# Fitting a nanobody to a response regulator

A phenylalanine, flanked by two others on a helical surface, marks the site where this nanobody is modelled against a response regulator from Methanoregulaceae. Nothing here is measured: all structures and binding effects are computed predictions.

Target sequence: MALILIVEDNETIADSLSFFVKNFARYNTLVANSAEVAYDTLRKGVIPDLIILDIRLPGMDGIDFLSKIHRDTRLKKIKVIIHSSLPVDKVREDLEKRNIFIHHILEKPSSPGDLIATIQEALKENRKE

Starting nanobody: QVQLVESGGGLVQPGRSLRLSCAASGYISDDNAMAWYRQAPGKQRELVASIYLKDMTGYADSVKGRFTISRDNGKNTVYLQMNSLKPEDTAVYYCNVEMQDYWGQGTQVTVSS

Here is the predicted structure of the unmutated complex.
């Protein structure tokens, strides 16, 4: 089934997201606790269908990570949901400075129902093509 | 803004049962998910069971079939019914509102012959 990569440095939030997505949305998950680990996972050939990404990460930030995957023809087709403590308009402003558009942005804390619906919406994109 | 109080722990013999309670107070959305975690000495905290809405539940493989998570109607109280307890279930049990980093003091469960 679909594989979801969760990029989140807070271990409690990452574990909760992973458990919830596995048990209630019924997708496979992997967790990366940093953008560096996430990017290394992708470079080694583990290609998820969707990434749930926290923008505010120590080290390589989430926008730098997005820039890297956006420039790679293998990786740029991966669906992305941003899950951020920043307001949606601030996230979009920061992304626009890099010419990046992400359709799905959830502000933390998100409700579980909003998370499920957003995942389902993102995975349906381009499925009929 | 959420306060969590776990109760119902104790010392029991293998094969017996316990029921844990978690009372949550403060601001909780109607669309919440709550979970039980446990931490044995020298080990990492692990997720045990989760409940979303009224009747959507998930369990760790190690407790599936023995533990049941439930919540009372319209209340912010979650229960963990623990049957067929084993020494390996010995831990401090914590409840948590999922996707949030709030923890109570926990309740000790000790399963000893």

Each design is made from, and compared with, the best so far, called the template. Numbering is sequential along each chain and follows no antibody scheme. Replaced residues are always the binder's, and the residues they touch are the target's.

## G58A

What does a methyl group do at Gly58 in CDR2, which only grazes target Phe19, Asn23 and Phe24?

Computed binding goes up, and G58A enters the template. Ala58 rests against all three residues, probably filling a small gap.

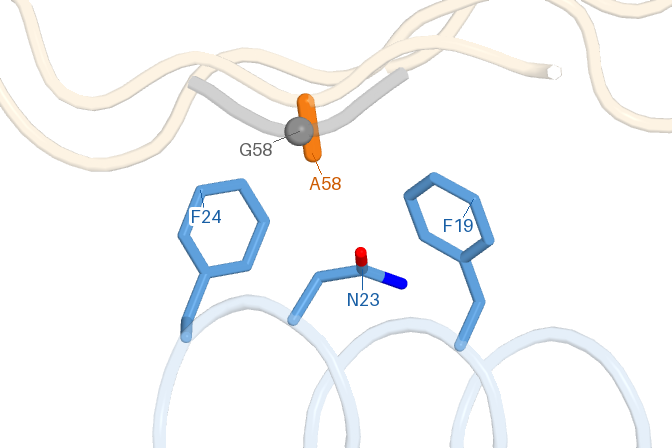
G58A beside target Phe19, Asn23 and Phe24, with the old residue gray, the new orange and the target's blue. The close-ups each come from a single predicted structure, whose polar contacts are dashed; some don't hold up in repeat predictions, and the text doesn't count them.

## A58S

Can serine take over Ala58's contacts with Phe19, Asn23 and Phe24?

Predicted affinity is far lower, and the nanobody cannot be placed reliably. A hydroxyl may be costly to bury against aromatic rings.

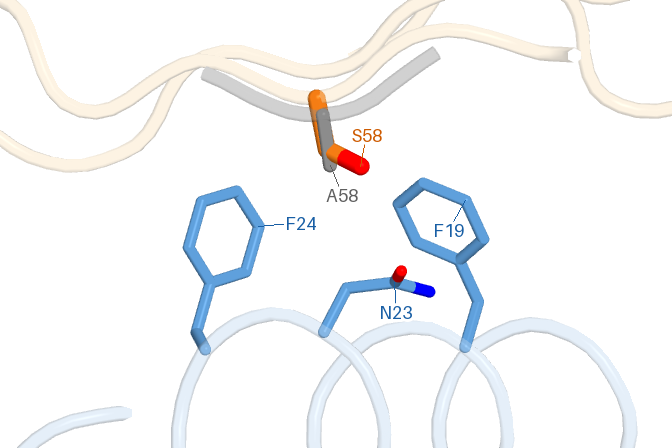
A58S beside target Phe19, Asn23 and Phe24.

## D31N

Asp31 in CDR1 hydrogen-bonds to target Ser111 and the Gly113 backbone. What if it becomes a neutral amide?

The replacement is expected to hurt badly, and no dependable complex emerges. Since the shape hardly changes, the lost charge is a plausible cause.

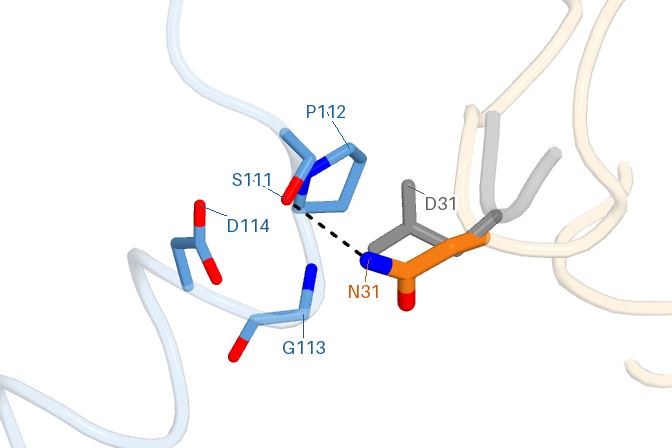
D31N near target Ser111 through Asp114.

## D31G, T57I and E98P

Asp31 bonds to Ser111 and Gly113, Thr57 in CDR2 brushes Phe24, and Glu98 in CDR3 hydrogen-bonds to Ser16. How do glycine, isoleucine and proline fare in their places?

Computed binding drops steeply, leaving the arrangement uncertain. Two hydrogen-bonding side chains disappear and the loops may change shape, but no single replacement can be blamed.

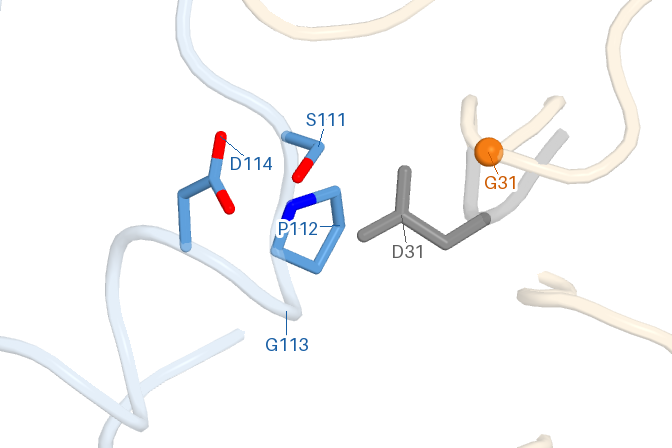
D31G near target Ser111 through Asp114.

## S50P

Ser50 in CDR2 lies against target Phe19 and Phe24. How does proline compare?

It is predicted to be severely damaging, with no trustworthy binding geometry. Proline lacks a backbone NH and may distort the strand or crowd the rings.

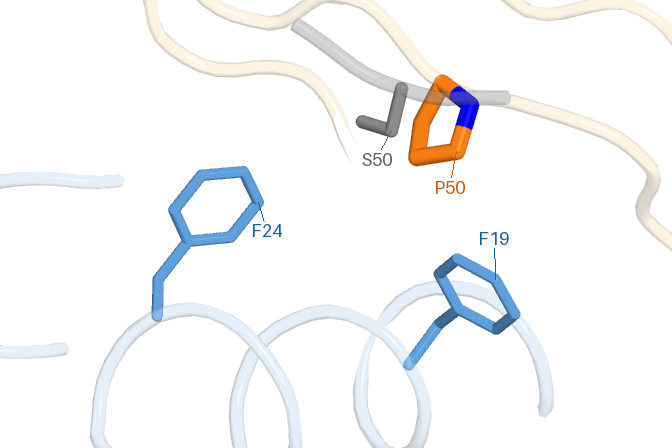
S50P beside target Phe19 and Phe24.

## D101E

What follows from lengthening Asp101 in CDR3, which hydrogen-bonds to target Asn10?

Predicted affinity is about the same, so the template keeps aspartate. Glu101 exchanges the hydrogen bond for contact with Ile13, perhaps an even trade.

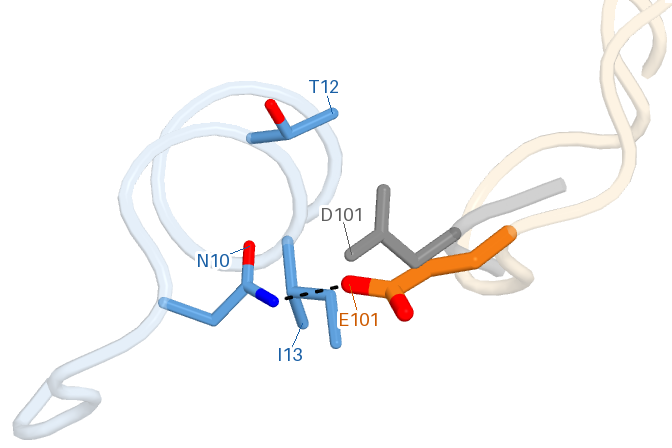
D101E near target Asn10, Thr12 and Ile13.

## A58V

Ala58 meets Phe19, Asn23 and Phe24. What does the larger valine do here?

Computed binding goes down. Val58 keeps those neighbours, but binder Tyr52 loses contact with target Ile116, and binder Asp101 loses its bond to Asn10. The branched side chain may nudge the nanobody out of position.

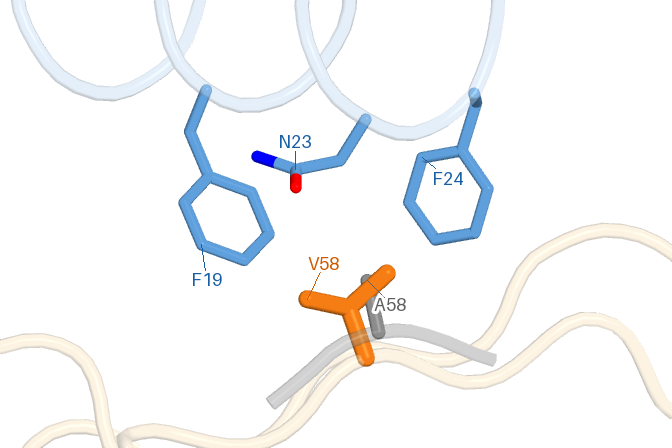
A58V beside target Phe19, Asn23 and Phe24.

## I51N, Y59R and D101T

In CDR2, Ile51 has no lasting target contact and Tyr59 skims Phe19, while Asp101 in CDR3 bonds to Asn10. What happens when all three change?

The combination is expected to hurt greatly, and its placement is unresolved. Residues like Ile51 usually face the nanobody's core, so asparagine might unsettle the fold, though the three effects cannot be separated.

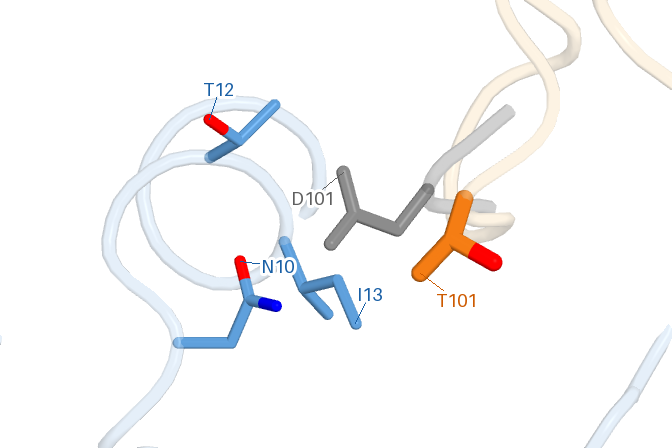
D101T near target Asn10, Thr12 and Ile13.

## S50V

Would hydrophobic valine suit Ser50's place against Phe19 and Phe24?

Predicted affinity is lower. Val50 touches both rings, but binder Ala33 loses contact with Phe20, and binder Met99 loses its backbone hydrogen bond to Ser16. Extra bulk probably holds the surfaces apart.

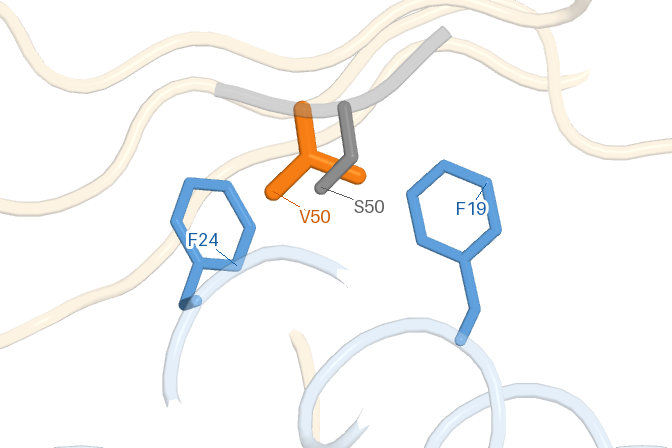
S50V beside target Phe19 and Phe24.

## D31E

Asp31 bonds to Ser111 and Gly113. What if its charge sits one carbon farther out?

The replacement is predicted to be tolerated, with no clear gain, and the template stays. Glu31 loses both bonds and only brushes Pro112, suggesting that charge matters more than those bonds.

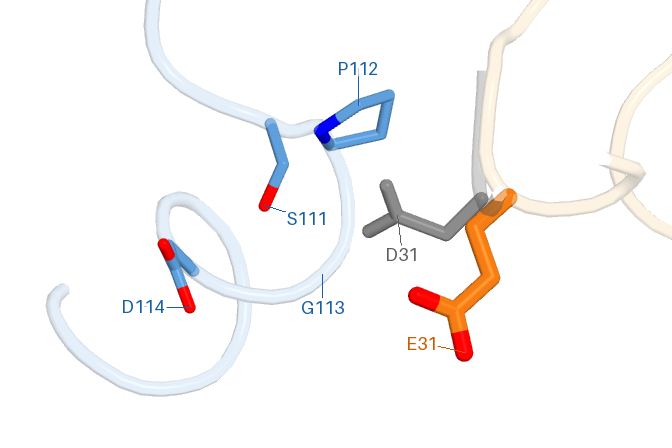
D31E near target Ser111 through Asp114.

## D31S, Y52A and Y59F

Tyr52 in CDR2 nestles among Phe20, Phe24, Pro112 and Ile116, Asp31 bonds to Ser111 and Gly113, and Tyr59 skims Phe19. What does trimming all three do?

Computed binding falls sharply, with no reliable complex. Removing the Tyr52 ring and the Asp31 charge could both contribute.

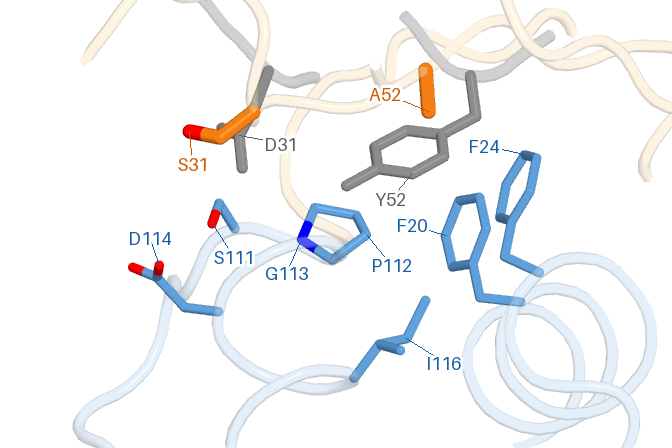
Y52A and D31S near target Phe20, Phe24, Ser111, Pro112 and Ile116.

## I51R, Y52N and Y59D

Ile51 has no steady partner, Tyr52 touches Phe20, Phe24, Pro112 and Ile116, and Tyr59 just reaches Phe19. How does a more polar CDR2 fare?

The set is predicted to be highly damaging, and the binding mode is unclear. Loss of the Tyr52 ring or a charge facing the nanobody's core might be responsible.

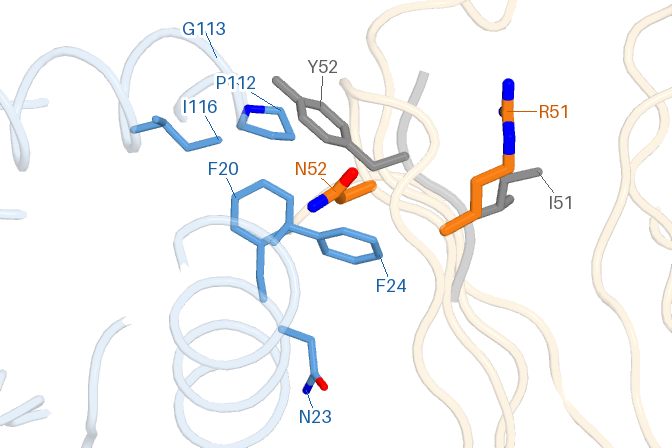
Y52N and I51R, laid onto the template's pose, near target Phe20, Phe24, Pro112 and Ile116.

## A33T

Ala33 in CDR1 sits against target Phe20. What changes with threonine?

It is expected to hurt. Thr33 only grazes Phe20, Phe24 and Pro112, although binder Glu98 gains packing against Ser16. A branched, partly polar side chain seems to fit less snugly than a methyl.

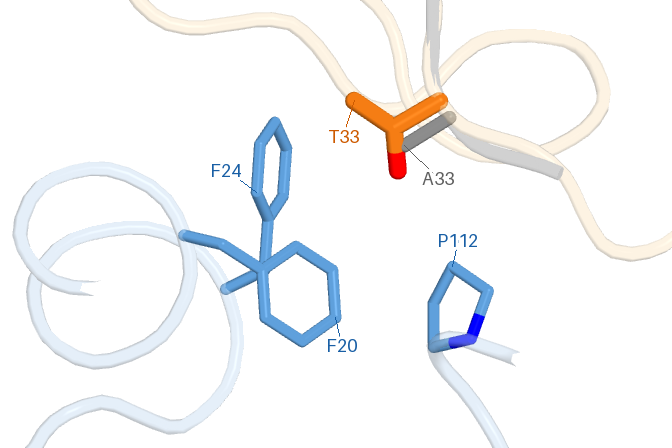
A33T near target Phe20, Phe24 and Pro112.

## Y52L

Can leucine stand in for Tyr52 among Phe20, Phe24, Pro112 and Ile116?

Predicted affinity is much lower, and no convincing placement is found. This single replacement suggests that hydrophobicity is insufficient without tyrosine's flat ring, reach or hydroxyl.

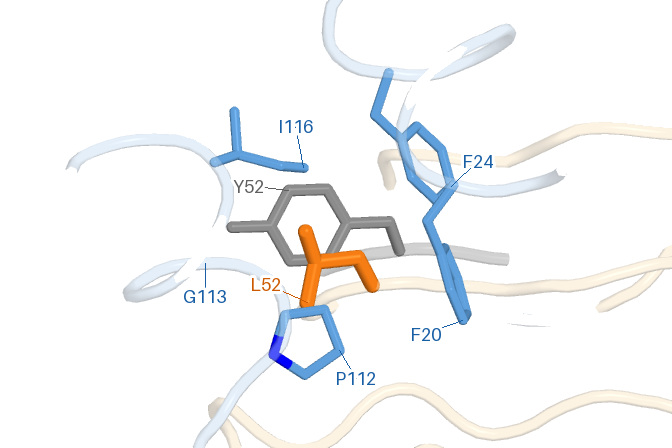
Y52L near target Phe20, Phe24, Pro112 and Ile116.

## D31Q

How does glutamine compare with Asp31, the partner of Ser111 and Gly113?

Computed binding goes down. Like glutamate, Gln31 makes only glancing contact with Pro112, so their difference again points to charge. The contacts do not explain why asparagine fares worse still.

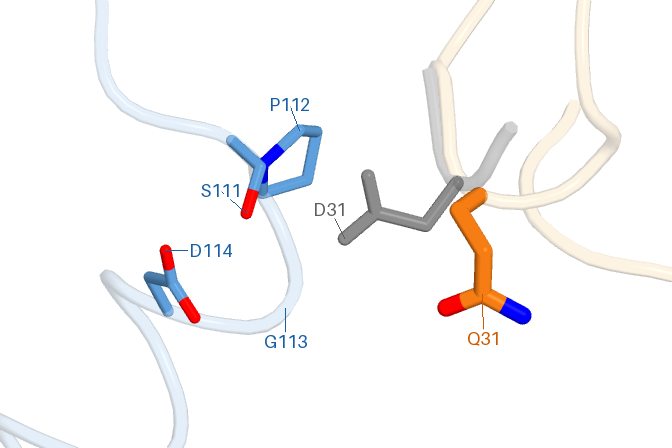
D31Q near target Ser111 through Asp114.

## M56K, Y59D and E98M

Met56 in CDR2 leans on Phe24, Tyr59 skims Phe19, and Glu98 hydrogen-bonds to Ser16. What comes of adding two charges to CDR2 and removing one from CDR3?

Together the replacements are predicted to be advantageous, and all three join the template. Lys56 still leans on Phe24, Asp59 still skims Phe19, and Met98 lies against Ser16, Phe19 and Phe20. Binder Met99 trades its backbone bond to Ser16 for packing there and loses Pro112, while binder Asp31 loses its bond to Gly113. Methionine plausibly suits the aromatic patch better than glutamate, but its contribution is not isolated.

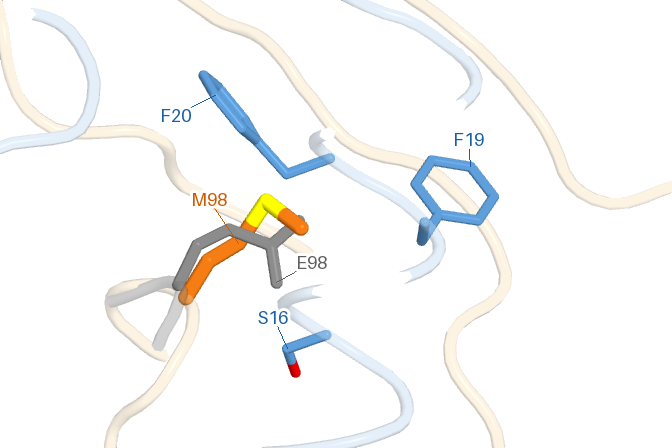
E98M beside target Ser16, Phe19 and Phe20.

## S50W

What if Ser50, next to Phe19 and Phe24, becomes aromatic itself?

Tryptophan is expected to hurt severely, and the nanobody has no well-defined position. Together with valine and proline, it suggests a space that admits little more than serine.

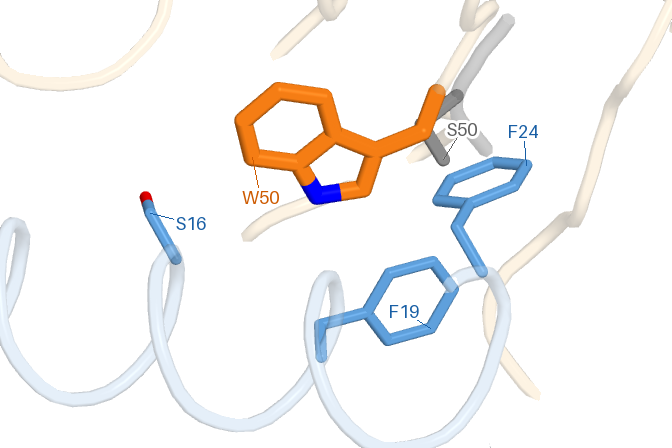
S50W near target Ser16, Phe19 and Phe24.

## M99F

Met99 in CDR3 now touches target Ser16, Leu17 and Phe20. How does a rigid ring compare with its flexible chain?

Predicted affinity is higher, and M99F is kept. Phe99 holds those contacts and adds Pro112 and Leu115, probably filling the hollow between the helices more completely. Binder Asp101 gains contact with Ile13, while binder Met98 loses Phe19.

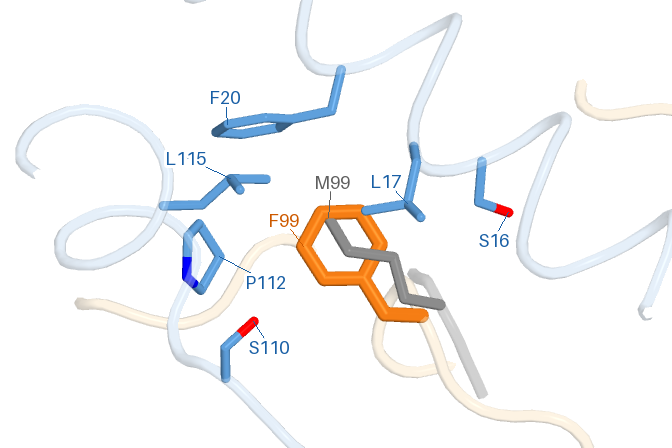
M99F among target Ser16, Leu17, Phe20, Pro112 and Leu115.

## G58A, M56K, Y59D, E98M and M99F together

The best design carries these five replacements. Its predicted affinity is far higher than the starting nanobody's, and its interface is modelled with moderate confidence.

Final nanobody: QVQLVESGGGLVQPGRSLRLSCAASGYISDDNAMAWYRQAPGKQRELVASIYLKDKTADADSVKGRFTISRDNGKNTVYLQMNSLKPEDTAVYYCNVMFQDYWGQGTQVTVSS

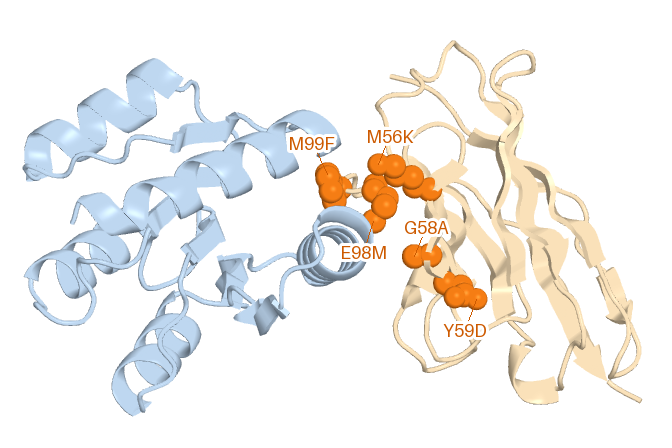
The final complex, with the target pale blue, the binder pale orange and the replaced side chains as orange spheres.

## What this target wants

The predictions favor hydrophobic coverage of target Phe19, Phe20 and Phe24 and of nearby Leu17, Pro112, Leu115 and Ile116. Aromatic side chains at binder positions 52 and 99 carry much of that contact. Met98 adds to it, though it is supported only in combination with Lys56 and Asp59.

Around these anchors, the predictions favor small binder residues: alanine at 33 and 58, and serine at 50. At the edges they prefer a negative charge at 31 and accept either aspartate or glutamate at 101.

The changes to avoid, on computed evidence, are extra bulk at 33 or 50, serine or valine at 58, a neutral amide at 31, and loss of the tyrosine at 52.